Editing a nanobody against the sulfur carrier protein ThiS

The target is ThiS from Fusobacteriaceae, a small sulfur carrier protein. Its binding site combines exposed hydrophobic side chains, on strands, loops and a helix, with several acidic residues.

Target sequence: MNIILNGEKYEISKDNITVEELLNELSVKWNIDLSGAVVLVNDEIVKKNNWKTEKIAEDYHLEVLSFVSGG

Starting nanobody: QVQLQESGGGLVQPGSSLRLSCAASGFTFSDKRMHWVRQAPGKGPEWVSSIKDDGSKTNYATSVKGRFSISRDNPSKTLYLQMNSLRPEDSAVYYCAAPGGIISILGGDGADYRGQGTQVTVSS

Structure prediction before any mutation:
């Protein structure tokens, strides 16, 4: 499944996933903690309480903001 | 090269208003969602507000909703934050931010697409 993530095409390894599941995949793949991230789906904020229920579909536009200042 | 420069901060009394500006260059400003982030001494960064690339959608943190207003002027490559009814808890350094590439953000060592910040201090 393909989405637009932070303005770039991104292939998700699973289908029918939630925002929470996507963030877990990204955290594992890049070894980064995204529990404090800000997430927008199709221009709408998705609050953390809704991450486990917000579904992601083909060609969705997501923005994941991590405020990690370099190491 | 990406450059962001925040201005308009200052020392003000509670209940005052301030308007922050962020001048952008080195990227296609009109193609990027923009954000305001703030950081108080001894705290982690706190997201404040976001605005869609064309200005058609805005989002606010619960702590500032109804008091702060984000806007942008794409021809002048400028982002704004109108801050009304300022409170002591709004005291922080305010940064504008543009999202970087996914590898850059998620790698933890990515380019920091934010400026030097502008200090806002609200005290009686």
């Amino acid at each position: 499944m393909n989405i637009i993530l932070n303005g770039e095409k991104y292939e998700i390894s699973k289908d029918n996933i939630t925002v929470e599941e996507l963030l877990n995949e990204l955290s594992v793949k890049w070894n980064i903690d995204l529990s404090g991230a800000v997430v927008l789906v199709n221009d709408e904020i998705v609050k953390k309480n809704n991450w486990k229920t917000e579904k992601i579909a083909e060609d969705y536009h997501l923005e994941v903001l991590s405020f990690v200042s370099g190491g | 090269q990406v450059q962001l420069q925040e201005s308009g901060g200052g020392l003000v009394q509670p209940g005052s208003s301030l308007r922050l500006s962020c001048a952008a260059s080195g990227f296609t400003f009109s193609d990027k969602r923009m954000h305001w982030v703030r950081q108080a001494p001894g705290k982690g960064p706190e997201w404040v507000s976001s605005i869609k690339d064309d200005g058609s959608k805005t989002n606010y943190a619960t702590s500032v909703k109804g008091r702060f207003s984000i806007s942008r002027d794409n021809p002048s490559k400028t982002l704004y934050l109108q801050m009304n009814s300022l409170r002591p808890e709004d005291s922080a350094v305010y940064y504008c931010a543009a999202p970087g590439g996914i590898i850059s953000i998620l790698g933890g060592d990515g380019a920091d697409y934010r400026g030097q910040g502008t200090q806002v201090t609200v005290s009686s």

All structures and binding changes here are computed predictions, not measurements. Numbering runs sequentially along each chain, following no antibody scheme. Edited residues always belong to the binder.

1. Problem: In CDR3, Ile105 grazes target Asn6 and Ser66, and Asp109 has no lasting contact. Does Ile105→Trp/Asp109→Glu affect binding at all? Solution: Yes, predicted binding strengthens greatly, and both edits are kept. Trp105 nestles against target Leu5, Leu26, Trp30 and Ile32, while Glu109 stays free. The large ring probably drives the gain by covering this hydrophobic patch, though neither edit is tested alone.

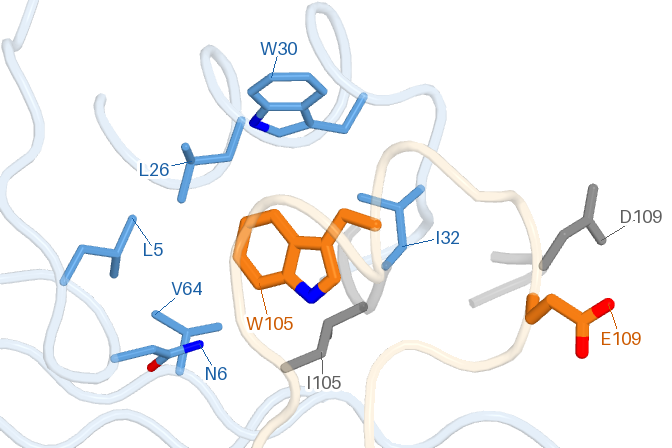
Ile105→Trp/Asp109→Glu with target Leu26, Trp30 and Ile32; old side chains are gray, new ones orange and target residues blue. Each close-up shows one of several predicted models, with close polar atoms joined by dashes; the description keeps to bonds found in a majority of the models.

2. Problem: Asn59 in CDR2 rests on target Ile45, and Gly110 in CDR3 brushes target Val68. Does Asn59→Val/Gly110→Ser make the association less stable? Solution: Yes, it is predicted to be much less stable. The mutant cannot be placed reliably on the target, so contacts offer no explanation.

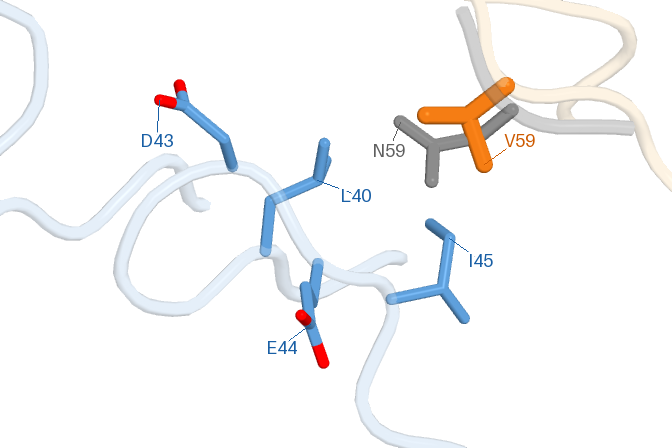
Asn59→Val with target Asp43, Glu44 and Ile45.

3. Problem: Lys52 in CDR2 forms a salt bridge with target Asp43, and Asp112 in CDR3 hydrogen-bonds to target Ser66. Claim: Lys52→Leu/Asp112→Pro beats the best design so far. Agree or disagree? Solution: Disagree; predicted binding is far worse. No trustworthy pose emerges, but neither new side chain could supply those polar interactions.

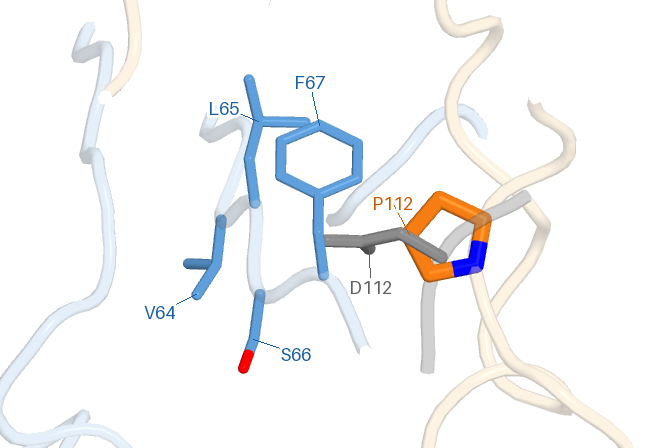
Asp112→Pro with target Leu65, Ser66 and Phe67.

4. Problem: His35 in CDR1 hydrogen-bonds to target Glu63, and Ile102 in CDR3 lies against target Leu5, Tyr10 and Trp30. Does His35→Trp/Ile102→His change binding? Solution: Yes, it weakens predicted binding. The pose shifts, Trp35 exchanges the hydrogen bond for hydrophobic contacts, and His102 leaves the hydrophobic cluster for target Glu8 and Asn6. Either loss could be responsible.

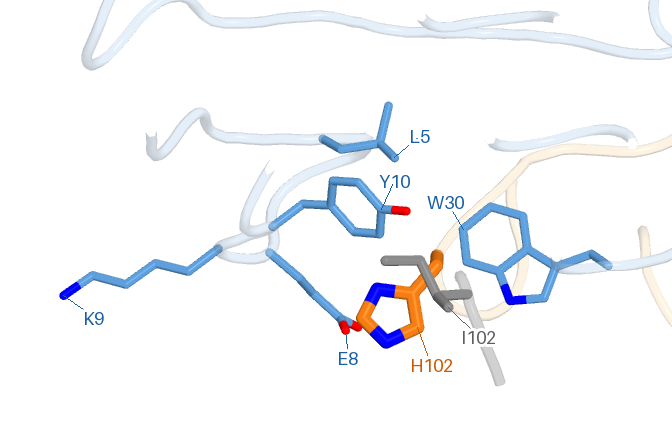
Ile102→His with target Leu5, Glu8, Tyr10 and Trp30.

5. Problem: In CDR3, Gly100 hydrogen-bonds through its backbone to target Asn6, and Ile103 has no regular partner. Does Gly100→Arg/Ile103→His destabilize the association? Solution: No, the modelled association becomes more stable, and both edits carry forward. Arg100 keeps the backbone bond, His103 meets target Glu8, and binder Ala111 gains contacts with target Leu65 and Ser66. Polar histidine plausibly suits the acidic neighbor better than isoleucine does.

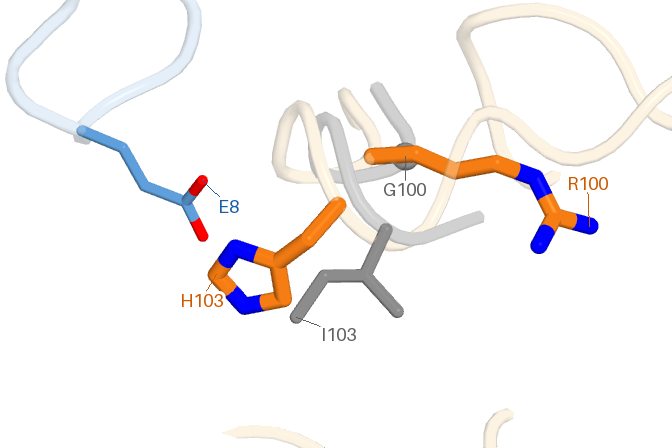
Gly100→Arg/Ile103→His with target Glu8.

6. Problem: Arg33 in CDR1 forms salt bridges with target Asp43 and Glu63, and Pro99 in CDR3 touches target Asn6 and Glu63. Claim: Arg33→Asp/Pro99→Ile binds better than the best design so far. Agree or disagree? Solution: Disagree; it is predicted to bind worse. Ile99 retains proline's partners, but Asp33 now faces two like charges. Repulsion in place of attraction is the likely cost.

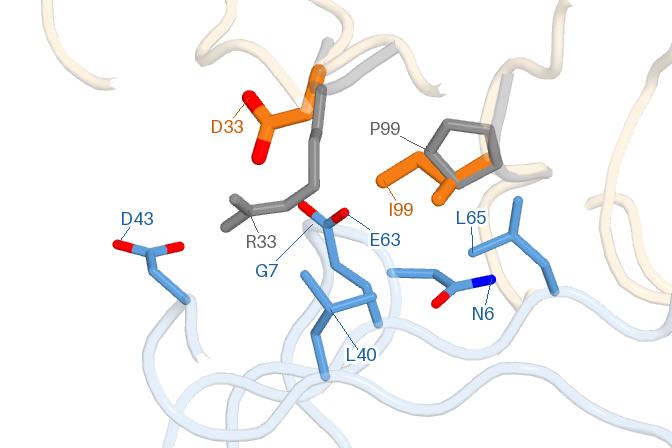
Arg33→Asp/Pro99→Ile with target Asn6, Asp43 and Glu63.

7. Problem: Gly101 skims target Asn6 and Glu8. Ile102 sits against target Leu5, Tyr10 and Trp30, with its backbone bonded to target Glu8. Does Gly101→Ser/Ile102→Tyr do anything to binding? Solution: Not really; the prediction is neutral, and the edits are not kept. Ser101 adds little. Tyr102 preserves the packing and trades the Glu8 bond for bonds to target Lys9 and Trp30, suggesting room for a large, mostly hydrophobic ring.

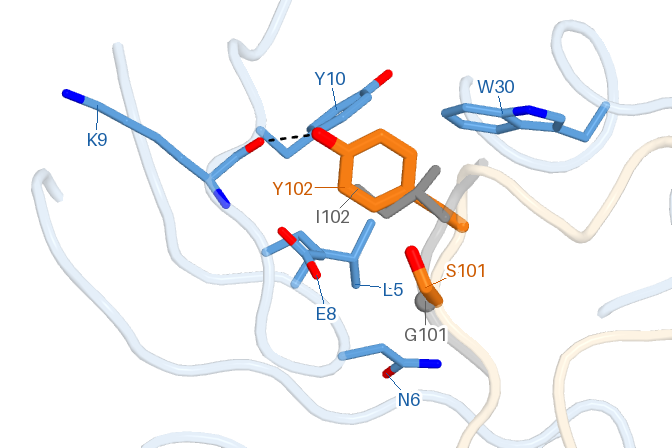
Gly101→Ser/Ile102→Tyr with target Glu8, Lys9, Tyr10 and Trp30.

8. Problem: Gly110 lightly touches target Ile32, Ser66 and Val68, while Asp112 hydrogen-bonds to target Ser66 and Phe67. Does Gly110→Pro/Asp112→Lys make the complex less stable? Solution: Yes, computed stability falls. Pro110 adds packing against target Ile32, Leu34 and Ser66, but Lys112 disengages. Lysine's side chain cannot accept hydrogen bonds as aspartate's does, which probably outweighs the added packing.

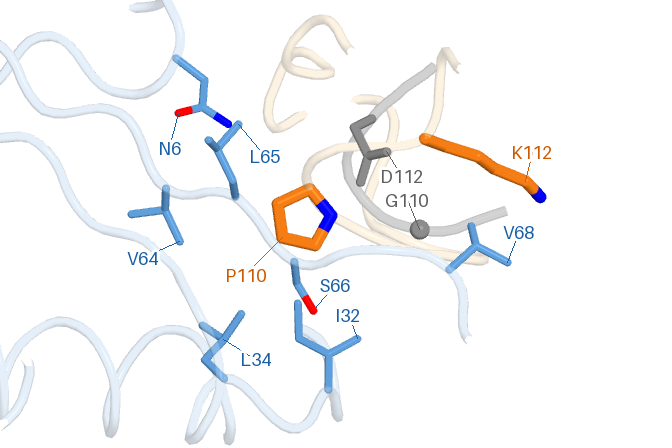
Gly110→Pro/Asp112→Lys with target Ile32, Leu34 and Ser66.

9. Problem: His103 contacts target Glu8, and Trp105 presses against target Leu26, Trp30 and Val64. Claim: His103→Ile/Trp105→Ile improves on the best design so far. Agree or disagree? Solution: Disagree; expected binding is much worse. Both restored isoleucines make only glancing contact, apparently too small for the hydrophobic patch at one position and too nonpolar for target Glu8 at the other.

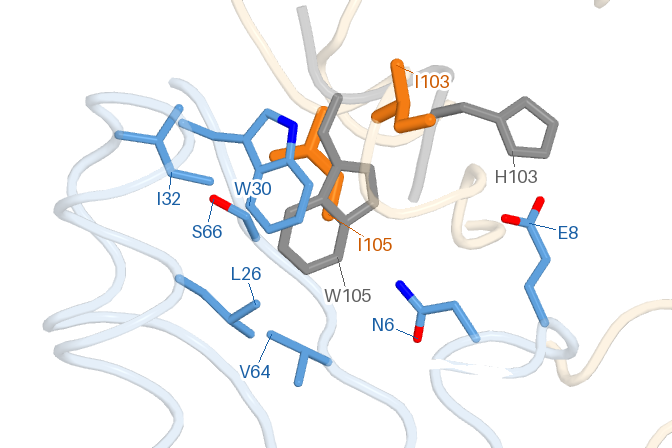
His103→Ile/Trp105→Ile with target Glu8, Leu26 and Trp30.

10. Problem: His35 bonds to target Glu63, while Ala111 in CDR3 touches target Leu65 and makes a backbone hydrogen bond to target Ser66. Does His35→Met/Ala111→Tyr alter binding? Solution: Yes, predicted binding weakens sharply. Met35 lies against target Leu65 and Phe67, and Tyr111 against target Ile32, Ser66 and Val68. Both hydrogen bonds vanish, as does one from binder Asp112 to target Ser66. Extra bulk seems a poor substitute for them.

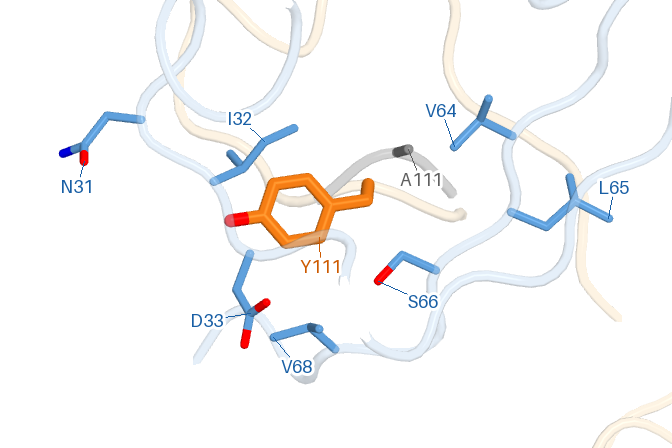
Ala111→Tyr with target Ile32, Leu65, Ser66 and Val68.

11. Problem: The backbones of Arg100 and Ala111 bond to target Asn6 and Ser66, respectively. Does Arg100→Gln/Ala111→Val loosen the association? Solution: Yes, it is modelled as less stable. Gln100 keeps its bond, whereas Val111 loses its own and leaves target Leu65 for Ile32 and Ser66. As with tyrosine, position 111 may fit less well when enlarged.

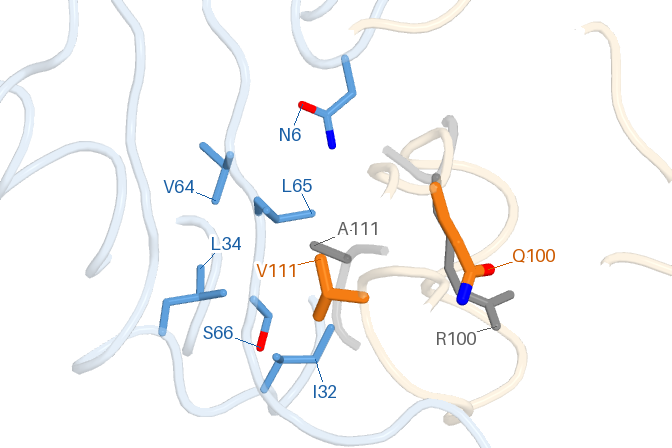
Arg100→Gln/Ala111→Val with target Asn6, Ile32 and Ser66.

12. Problem: Lys57 in CDR2 forms a salt bridge with target Glu44, and Trp105 covers target Leu26, Trp30 and Val64. Claim: Lys57→Tyr/Trp105→Thr outperforms the best design so far. Agree or disagree? Solution: Disagree; it is predicted to bind far worse. Tyr57 replaces the salt bridge with a hydrogen bond, and Thr105 has no persistent contact. Uncovering the hydrophobic patch probably hurts, and the lost charge may too.

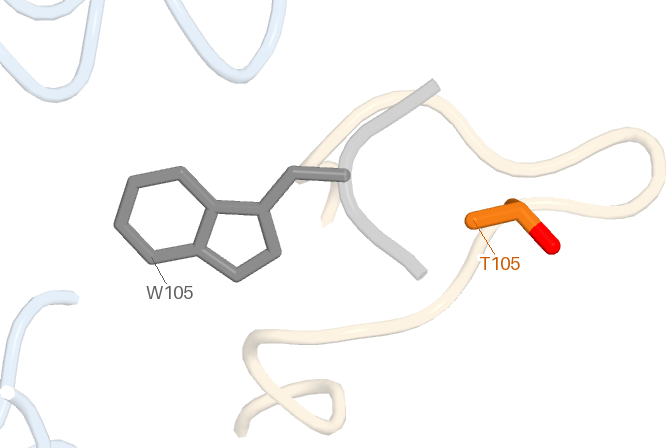
Close-up of Trp105→Thr.

13. Problem: In CDR3, neither Leu106 nor Gly107 consistently touches the target. Does Leu106→Lys/Gly107→Lys matter for binding? Solution: Yes, it strengthens predicted binding, and both edits are kept. Lys107 leans on target Trp30, which Lys106 only brushes. Binder Gly108 and His103 gain hydrogen bonds to the backbones of target Trp30 and Lys9, respectively. Lysine's long, charged side chain suits an aromatic ring and may help seat the loop.

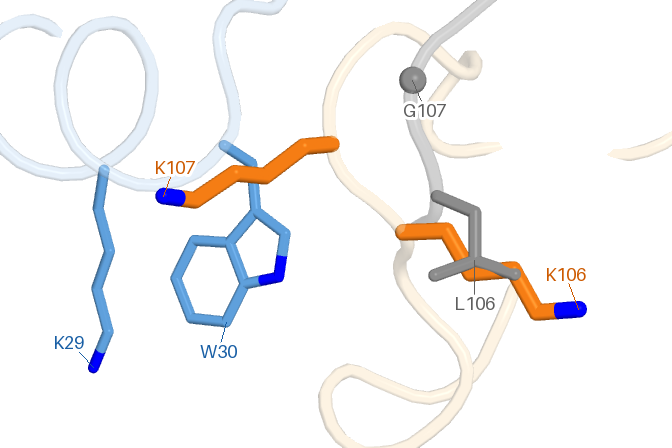
Leu106→Lys/Gly107→Lys with target Lys29 and Trp30.

14. Problem: Ile102 combines hydrophobic packing with a backbone bond to target Glu8, and Lys107 rests on target Trp30. Does Ile102→Pro/Lys107→Glu make the association less stable? Solution: Yes, predicted stability drops. Pro102 keeps the packing but, lacking a backbone NH, loses the bond and, unlike tyrosine, makes no replacement. Glu107 turns to target Asn31, and the bonds just gained by binder His103 and Gly108 disappear. The loop is probably less well anchored.

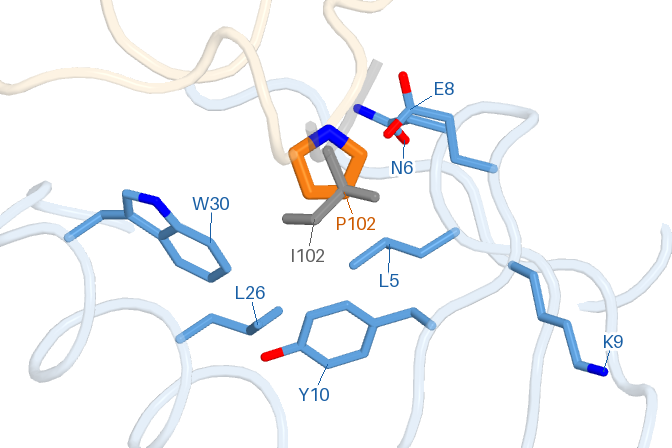
Ile102→Pro with target Leu5, Glu8, Tyr10 and Trp30.

15. Problem: His103 hydrogen-bonds to target Glu8 and Lys9, and Trp105 contacts target Leu26, Trp30 and Ile32. Claim: His103→Ile/Trp105→Pro is a better binder than the best design so far. Agree or disagree? Solution: Disagree; computed binding is much worse. Ile103 loses both bonds, and Pro105 no longer reaches target Leu26. Both losses plausibly contribute.

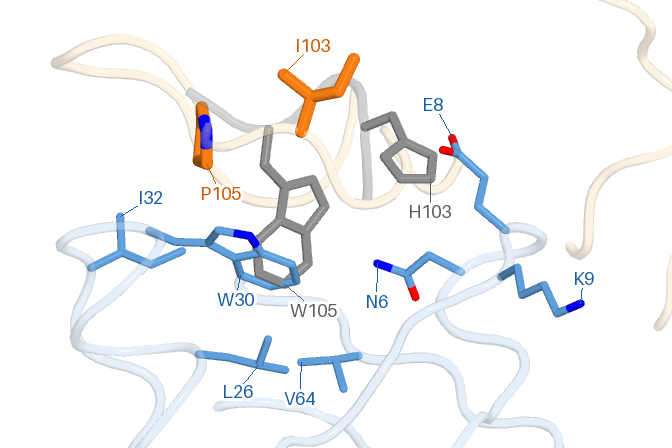
His103→Ile/Trp105→Pro with target Glu8, Lys9, Leu26 and Trp30.

16. Problem: Arg100 bonds through its backbone to target Asn6, and Lys106 grazes target Trp30 and Ile32. Does Arg100→Thr/Lys106→Phe affect binding? Solution: Yes, predicted binding weakens greatly. Thr100 keeps the bond and Phe106 settles on target Trp30, while binder His103 loses its bond to target Lys9 and alters its bond to Glu8. The loop may be disturbed, but these contacts do not explain so large a drop.

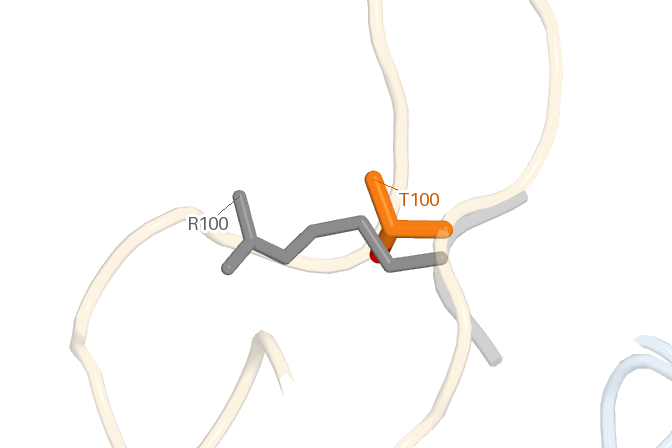
Close-up of Arg100→Thr.

The best design overall is mutant 13, carrying Gly100→Arg/Ile103→His/Ile105→Trp/Leu106→Lys/Gly107→Lys/Asp109→Glu. It is predicted to bind far better than the starting nanobody, with a confidently modelled interface.

Final sequence: QVQLQESGGGLVQPGSSLRLSCAASGFTFSDKRMHWVRQAPGKGPEWVSSIKDDGSKTNYATSVKGRFSISRDNPSKTLYLQMNSLRPEDSAVYYCAAPRGIHSWKKGEGADYRGQGTQVTVSS

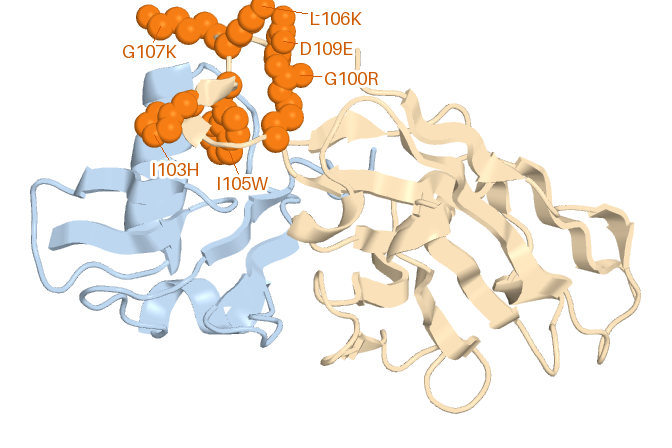
The final complex, with the target pale blue, the binder pale orange and the changed side chains as orange spheres.

The predictions favor a CDR3 that covers the hydrophobic patch around target Trp30, with tryptophan at binder position 105, isoleucine or tyrosine at 102, and lysines at 106 and 107. They also favor polar anchors: binder His103 beside target Glu8 and Lys9, binder His35 at target Glu63, and the binder's small Ala111 and acidic Asp112 at target Ser66. Arginine appears preferred at binder position 100, for reasons its contacts leave unclear.

Elsewhere, the binder's positive Arg33, Lys52 and Lys57 complement the target's acidic Asp43, Glu44 and Glu63, while its unedited framework residues Val37 and Trp47 cover target Phe67, Val38 and Ile45. The predictions disfavor shrinking position 105, enlarging 111, placing an acid at 33, and giving up hydrogen bonds for proline at 102 or 112. Because all edits come in pairs, these single-position preferences remain inferences.